The surface this binder covers is a stretch of strands and loops, mixing aromatic and aliphatic side chains with polar and charged ones. It belongs to a topoisomerase C-terminal repeat-containing protein from Bacillota, possibly shown here as a single domain. Every structure and binding outcome below is computed, and nothing is measured.

Target: MAEIIAKCPACGGDIVENAKAYGCRNWKEEDGGCKVTIWKNQLEKLGKKSITKQEAKQLLGGTGKTSKKVKLVSPKTGKEFETYLVLDENYKIQFQFD

Starting design: SEALEELKEFVRENLSREVAEEVIRMAEEAVEKGAEEFQKKMSSIHDYVSKNEDDPEILNDFYNLLLVIAVDLAAD

The predicted pose of the binder on its target:
């Protein structure tokens, strides 16, 4: 049984956690074809192995922004930096550095 | 940049030649305009690919590469 973690900000349906992602249950065309999904590995190339359930809840259910900055690593410089994660109007992850 | 070259390789391997060439043009143009404009363009570039590719893992892997480019540009 998949855990429901939030209400989908696009369609109001249930966001469920599975092995790879936090995604809208209404993904089937007969249910509206909702594409809202946050993949757990979205930031792995930036040093973050997995987006946590708490982060997904804040992005999808709350203000659309993580309450604290997350630590990432620039592949170009090898240096750590911090940024808020936000969802844009298309429900894609963006960075808010301030 | 290294990240932009990786994105070009990715789209040439996974998308049709016509789609890959257009994505590369869009990405290069966005990179030239700097970090803030690139991040604004990421959703539209991803949307273009999504109209031509149904595999959600390919679409996700593509967006991951866009995020790396955004970070690299912001580090400059």
């Amino acid at each position: 049984m998949a855990e429901i973690i939030a209400k989908c900000p696009a369609c109001g349906g249930d966001i469920v956690e599975n092995a790879k992602a936090y995604g809208c249950r209404n993904w089937k065309e007969e249910d509206g074809g909702c594409k809202v999904t946050i993949w757990k590995n979205q930031l792995e190339k930036l040093g973050k192995k997995s987006i946590t359930k708490q982060e997904a809840k804040q992005l999808l259910g709350g203000t659309g922004k993580t309450s604290k900055k997350v630590k990432l690593v620039s592949p170009k410089t090898g240096k750590e930096f911090e940024t808020y994660l936000v969802l844009d109007e298309n429900y894609k992850i963006q960075f808010q550095f301030d | 940049s290294e990240a932009l070259e990786e994105l070009k390789e990715f789209v040439r391997e996974n998308l049709s030649r016509e789609v890959a060439e257009e994505v590369i043009r869009m990405a290069e143009e966005a990179v030239e305009k700097g970090a803030e404009e690139f991040q604004k363009k990421m959703s539209s570039i991803h949307d273009y690919v999504s109209k031509n590719e149904d595999d959600p893992e390919i679409l996700n892997d593509f967006y991951n590469l866009l995020l790396v480019i955004a970070v690299d540009l912001a580090a400059d």

The 76-residue minibinder meets the target mainly through helices 3 and 4. Each step makes one or more replacements in the current lead, the best design so far, and is compared with it.

Problem. Should E32A be considered a predicted gain-of-binding variant?

Solution. No, predicted binding is neutral. The binder's Glu32, in helix 2, has no lasting contact with the target, and neither does alanine, so the lost charge probably has little to act on. The starting design remains the current lead.

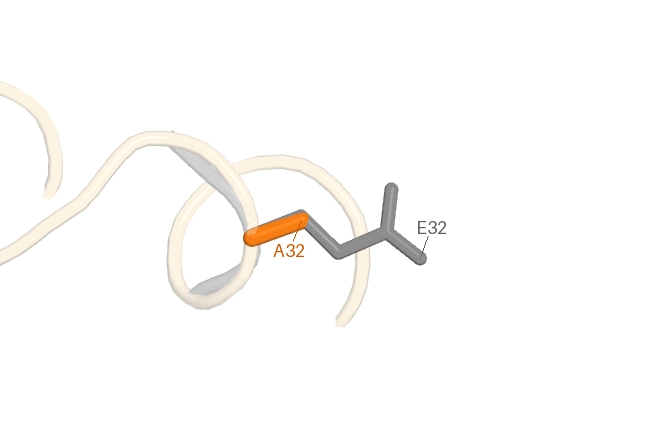
E32A, with no target residue near enough to draw; close-ups show old side chains in gray, new ones in orange and target residues in blue. Each close-up shows one of several predicted models, with close polar atoms joined by dashes; a bond that most other predictions lack is treated as absent in the text.

Problem. Hypothetically, would H46K make this binder worse at binding the target or better?

Solution. Much worse, by prediction. The binder's His46, in helix 3, rests against the target's Lys92. With lysine there, the binder cannot be placed reliably. Trading a flat ring for a flexible, positive chain beside another lysine may be unfavorable, but no contacts are available to confirm this. His46 stays.

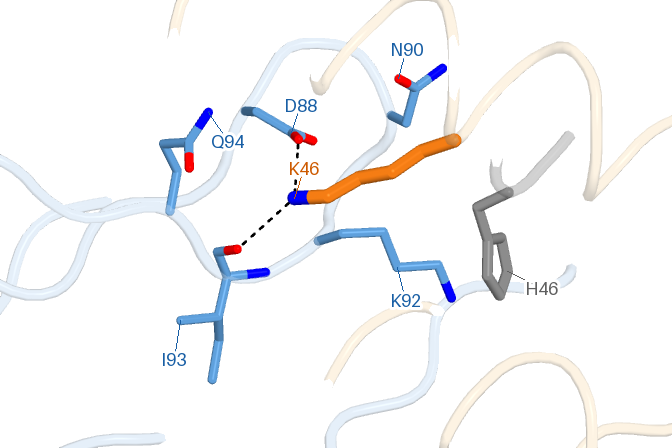
H46K near the target's Asp88, Asn90, Lys92 and Gln94.

Problem. Does L65V damage the modelled interface?

Solution. No, binding likely holds. The binder's Leu65, in helix 4, lies against the target's Lys45, which the shorter valine only grazes. The binder's Asn64 now contacts that lysine, perhaps compensating. The current lead is unchanged.

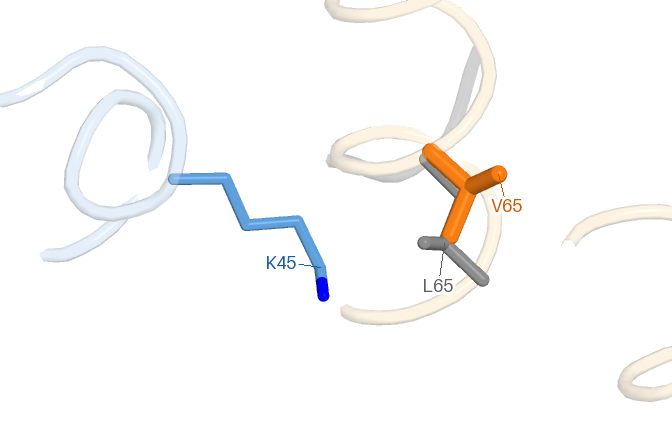
L65V beside the target's Lys45.

Problem. Does S43R hurt or help predicted binding?

Solution. It hurts. The binder's Ser43, in helix 3, hydrogen-bonds to the target's Asp88 and touches Asn90. Arginine keeps the Asn90 contact but exchanges the hydrogen bond for a salt bridge with the target's Glu89. Other contacts shift, with the binder's Glu57 leaving the target's Trp39. An exposed salt bridge may not repay the cost of immobilizing a long side chain. Serine stays.

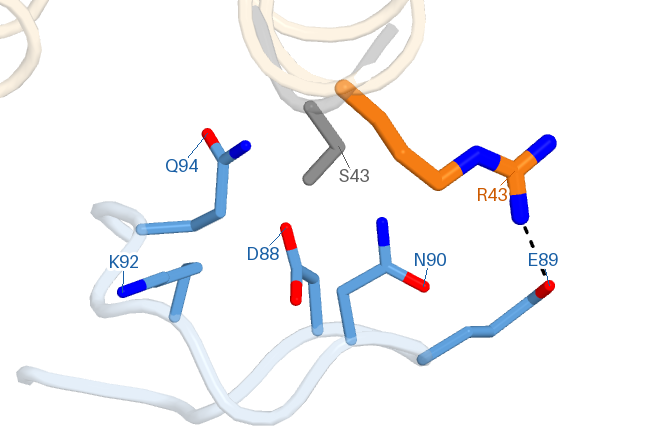
S43R with the target's Asp88, Glu89 and Asn90.

Problem. Do E6D, H46D and V71N together make a predicted gain-of-binding variant?

Solution. No, predicted binding falls sharply, and no dependable arrangement of the complex emerges. In the current lead, Glu6 of helix 1 pairs with the target's Lys45, His46 meets Lys92, and Val71 of helix 4 nestles among the target's Leu46, Ser74, Phe81 and Phe95. A polar amide in that largely hydrophobic pocket is a plausible cause, but the shortened acid and lost ring could also contribute. None is kept.

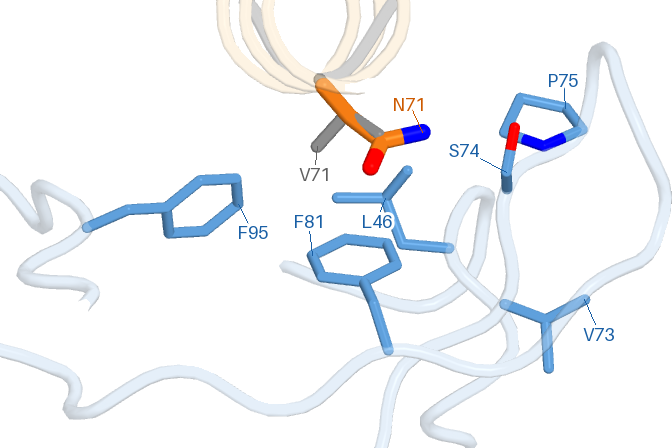
V71N among the target's Leu46, Ser74, Phe81 and Phe95.

Problem. Would A74G be expected to make the binder worse or better?

Solution. Worse. The methyl group of the binder's Ala74, late in helix 4, touches the target's Phe97, and glycine loses that contact. The binder's Gln39 also slips off the target's Phe95, although new hydrogen bonds appear elsewhere. Lost nonpolar contact and glycine's tendency to loosen helices could both matter. Alanine stays.

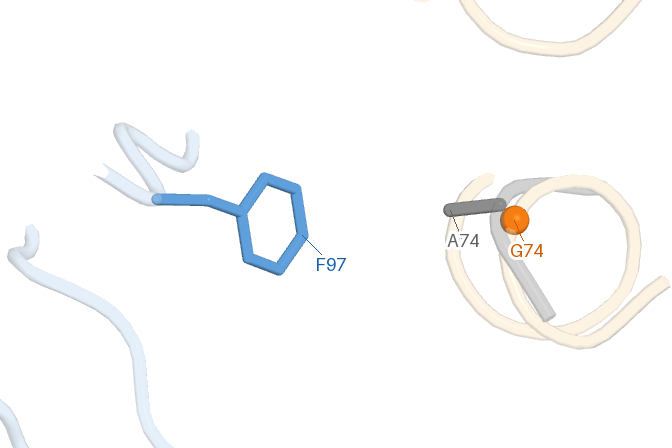
A74G next to the target's Phe97.

Problem. Do Q39E, H46M and V68F damage the modelled interface?

Solution. Yes, binding likely suffers badly, with no trustworthy placement of the binder. In the current lead, Gln39 of helix 3 lies along the target's Gln94 and Phe95, hydrogen-bonding to both. Glutamate's side chain cannot donate a hydrogen bond, methionine removes the ring beside the target's Lys92, and phenylalanine may crowd the space Val68 fills against the target's Lys45 and Leu46. These possible causes cannot be separated, and all three replacements are dropped.

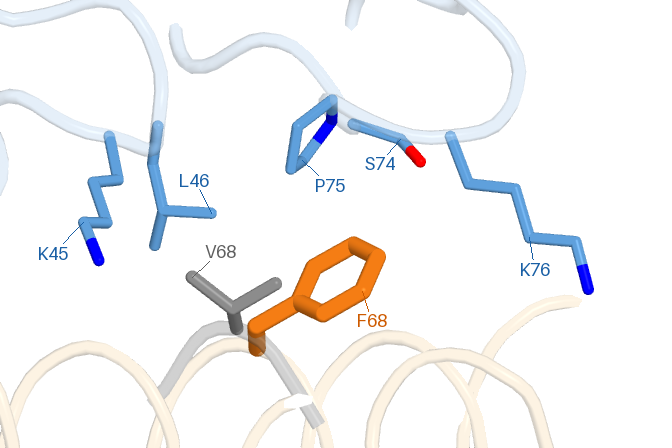
V68F near the target's Lys45, Leu46 and Pro75.

Problem. Do E57D, L67N and V71A hurt or help predicted binding?

Solution. They hurt greatly. All lie in the binder's helix 4. Asp57 loses glutamate's salt bridge with the target's Lys20 and its contact with Trp39. Asn67 keeps the target's Phe95 but loses Gln42, while Ala71 retains only Phe81 from valine's pocket. The helix seems to fit less closely at several points, so no single replacement takes the blame. The current lead stands.

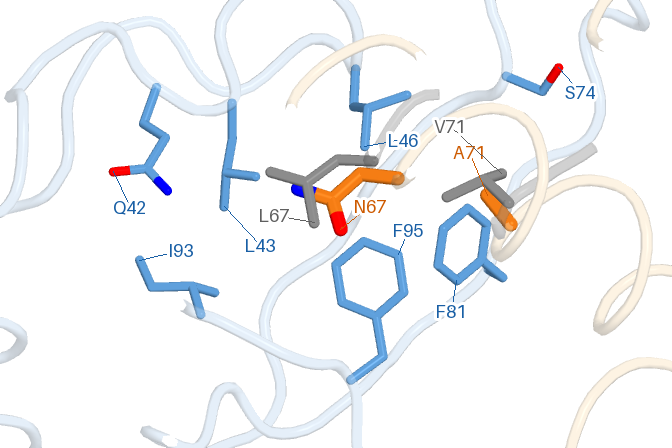
V71A and L67N with the target's Gln42, Leu46, Phe81 and Phe95.

Problem. Should the combination Y63E, V68A and A75E count as a predicted gain in binding?

Solution. No, it is a large predicted loss. The binder's Tyr63, in helix 4, leans on the target's Lys92 and hydrogen-bonds to the Ile93 backbone; glutamate gives up both and touches Gln42 instead. Ala68 only brushes the target's Leu46 and Pro75. Glu75 gains a hydrogen bond to the target's Ser74, apparently too little to offset the lost packing. None is carried forward.

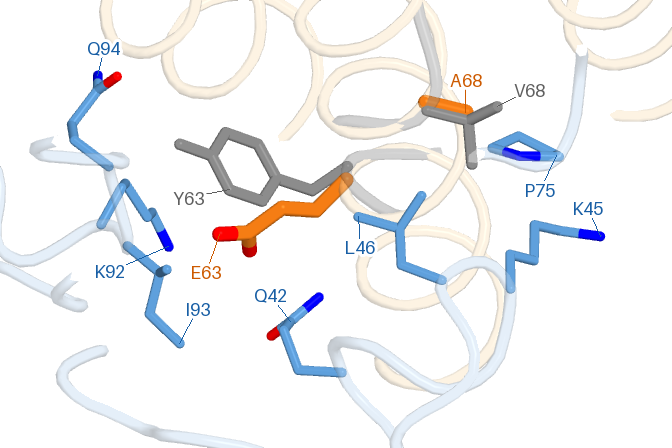
Y63E and V68A with the target's Gln42, Leu46, Lys92 and Ile93.

Problem. Hypothetically, would L67N alone make binding worse or better?

Solution. Worse, in the prediction. The binder's Leu67 spans the target's Gln42 and Phe95, whereas asparagine meets only Phe95. The binder's Glu57 also loses its salt bridge with the target's Lys20. A polar amide probably suits this aromatic neighbor poorly. The loss is smaller than with E57D and V71A added, suggesting that one or both add harm. Leucine stays.

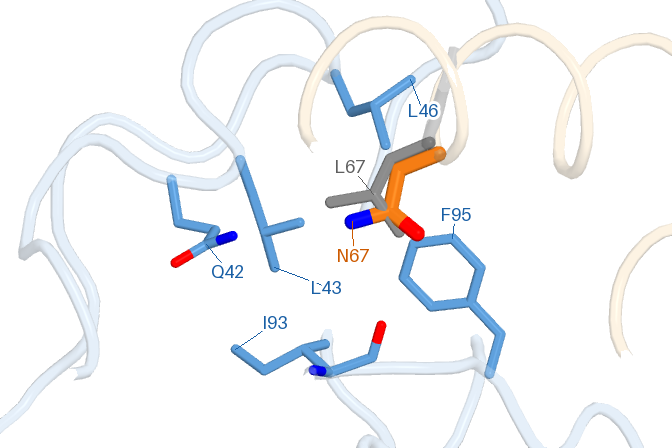
L67N among the target's Gln42, Leu43, Leu46 and Phe95.

Problem. Does N64S damage the modelled interface?

Solution. No, it likely benefits binding. The binder's Asn64, midway along helix 4, hydrogen-bonds to the target's Asn41 backbone and to Gln42. Serine bonds to both the backbone and side chain of Gln42. The binder's Asn60 gains a further bond to Gln42 and its Tyr63 gains contact with the target's Ile93, though its Glu57 leaves Trp39. The smaller polar residue may let the helix settle more snugly. This design becomes the current lead.

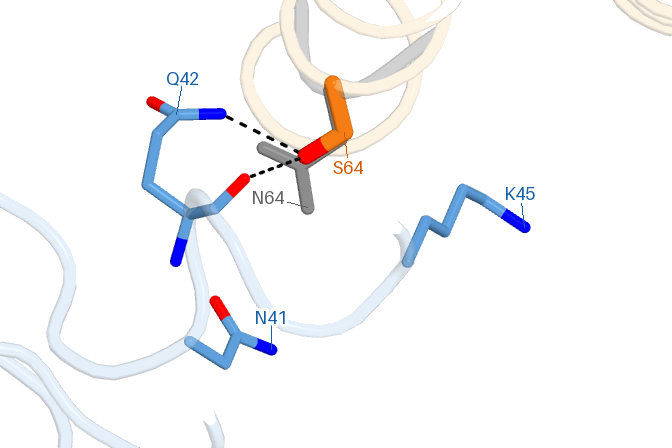
N64S with the target's Asn41, Gln42 and Lys45.

Problem. Do H46Y, V71I and A75L hurt or help predicted binding?

Solution. They help. The binder's Tyr46 keeps a ring against the target's Lys92. Ile71 holds the target's Leu46, Phe81 and Phe95 while exchanging Ser74 for Phe97. Leu75 reaches the target's Phe81, where alanine merely skims Ser74 and Thr77. Fuller coverage of the hydrophobic patch is a reasonable explanation, though the credit belongs to the set. All three enter the current lead.

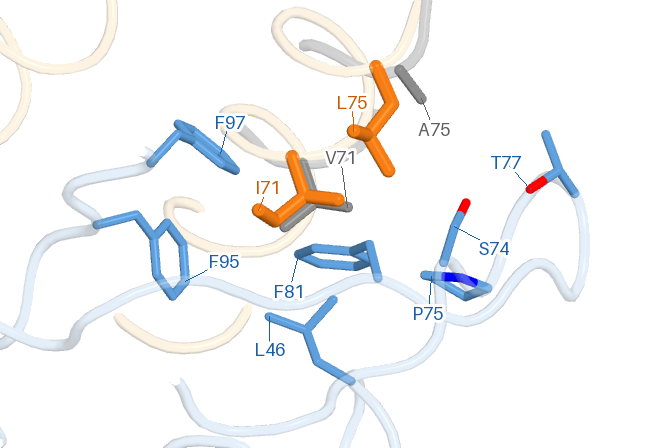
V71I and A75L with the target's Leu46, Phe81, Phe95 and Phe97.

Problem. Do L67V, V68S and D76E make a predicted gain-of-binding variant?

Solution. No, predicted binding drops steeply. The binder's Val67 keeps the target's Phe95 but trades Gln42 for Leu46, and Ser68 scarcely reaches Lys45 and Leu46. Glu76, in the binder's terminal loop, preserves the salt bridge with the target's Lys76. The binder's Gln39 also loses packing against the target's Gln94 and Phe95. Reduced nonpolar bulk at 67 and 68 is the likelier cause. The current lead is retained.

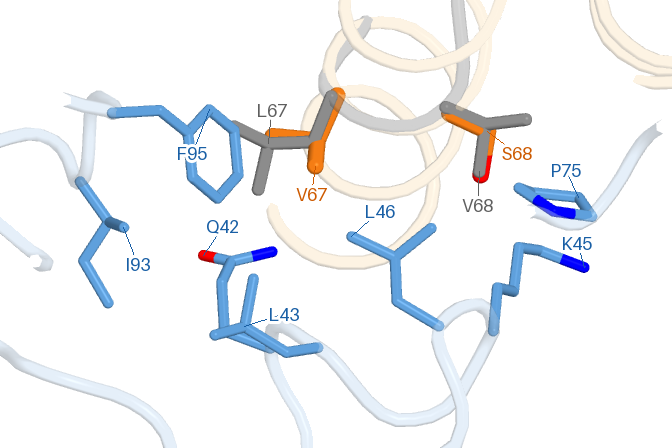
L67V and V68S near the target's Gln42, Lys45, Leu46 and Phe95.

Problem. Would S43H, L67I and D76E be expected to make the binder worse or better?

Solution. Neither better nor worse. The binder's His43 hydrogen-bonds to the target's Asn90 but gives up the bond serine now makes to Glu89. Ile67 keeps leucine's partners and adds the target's Leu43, while Glu76 still pairs with Lys76. Preserved bulk and charge may explain the tolerance, although opposing effects could cancel. The set is not adopted.

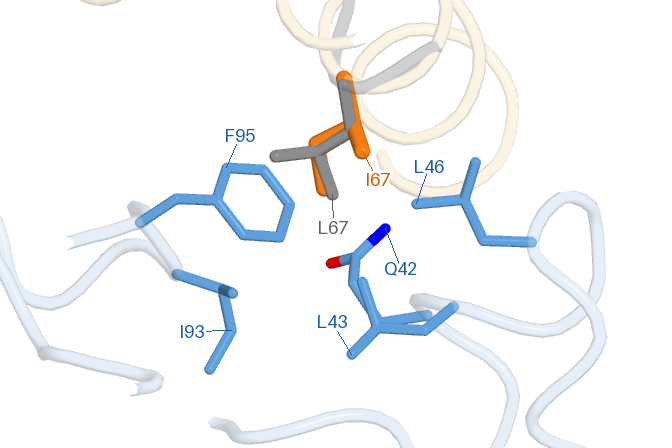
L67I among the target's Gln42, Leu43 and Phe95.

Problem. Do Y46H, E57D and L75Y damage the modelled interface?

Solution. Yes, binding likely suffers. The binder's His46 still meets the target's Lys92, and Tyr75 touches both Phe81 and Phe97. Asp57, however, loses the salt bridge with the target's Lys20, presumably for lack of reach. That is one candidate cause, but the smaller ring at 46 or the bulkier residue at 75 may share responsibility. None is kept.

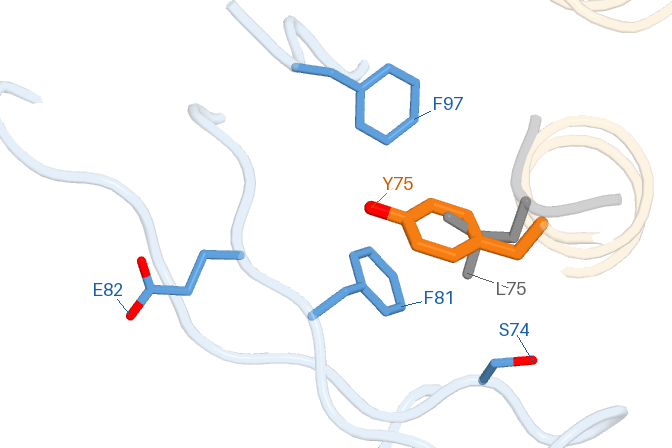
L75Y with the target's Ser74, Phe81 and Phe97.

Problem. Do Y46R, E57D and N60L hurt or help predicted binding?

Solution. They hurt. The binder's Arg46 keeps the target's Lys92 and adds a salt bridge with Asp88 and a hydrogen bond to the Ile93 backbone, so positive charge alone seems not to explain the H46K result. Meanwhile, Asp57 again loses the bridge to the target's Lys20, and Leu60 touches Trp39 and Gln42 but cannot reproduce asparagine's side-chain hydrogen bonds. The binder's Glu6 also parts from the target's Lys45. These losses plausibly outweigh the gains, and the current lead stands.

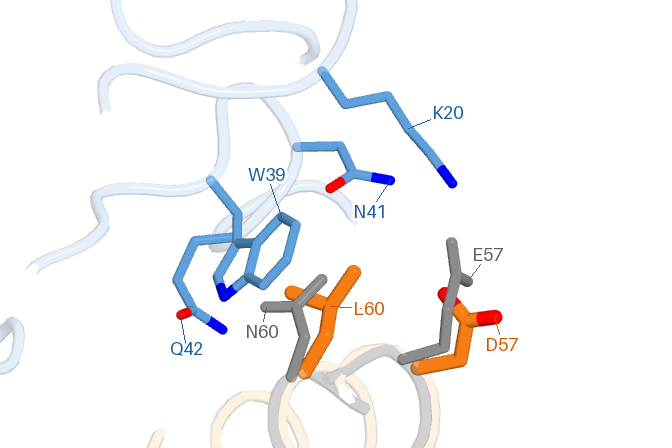
N60L and E57D with the target's Lys20, Trp39, Asn41 and Gln42.

Problem. Should D72N be considered a predicted gain-of-binding variant?

Solution. No, predicted binding is neutral. The binder's Asp72, in helix 4, rests against the target's Lys76 without a salt bridge, and the similarly shaped asparagine does likewise. The charge appears dispensable, and the binder's Val68 losing the target's Leu46 has no evident cost. Aspartate stays.

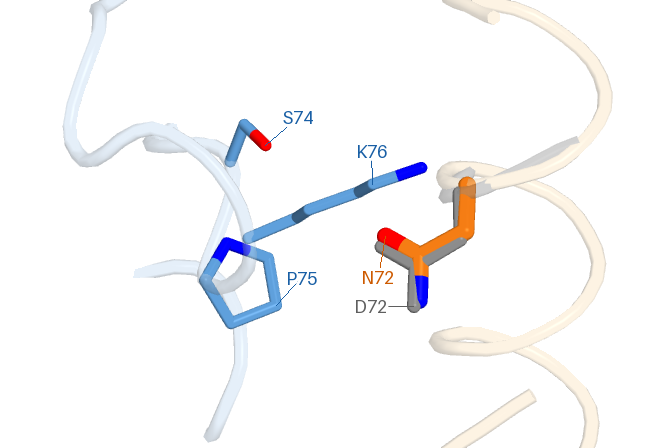
D72N beside the target's Ser74, Pro75 and Lys76.

The best design overall carries H46Y, N64S, V71I and A75L. Its interface is modelled with confidence, and its predicted binding is far better than the starting design's.

Final design: SEALEELKEFVRENLSREVAEEVIRMAEEAVEKGAEEFQKKMSSIYDYVSKNEDDPEILNDFYSLLLVIAIDLALD

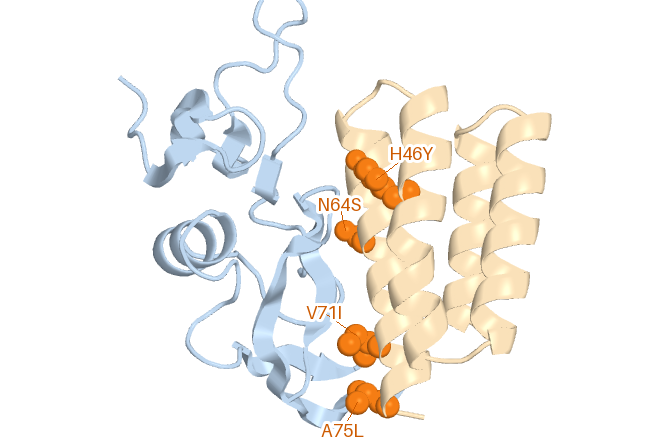
The whole final complex, with the target in pale blue, the binder in pale orange and side chains that differ from the start as orange spheres.

For this target, the predictions favor a nonpolar face on helix 4 covering the target's Leu46, Phe81, Phe95 and Phe97. That means leucine or isoleucine at binder position 67, valine at 68, isoleucine at 71, alanine at 74 and leucine at 75. Around the target's Asn41 and Gln42, they favor compact hydrogen-bonding residues, the binder's Asn60 and Ser64. Beside the target's Lys92, the best designs place rings at 46 and 63. They also retain Gln39 along the target's Gln94 and Phe95, and acids at 6, 57 and 76 facing the target's Lys45, Lys20 and Lys76. Binder positions 32, 65 and 72 tolerate the replacements tried.

The clearest things to avoid, each tested alone, are lysine at 46, arginine at 43, asparagine at 67 and glycine at 74. The predictions also disfavor designs that shorten Glu57, remove Tyr63, replace Val68, or put a smaller or polar residue at 71, though that evidence comes only from combined replacements.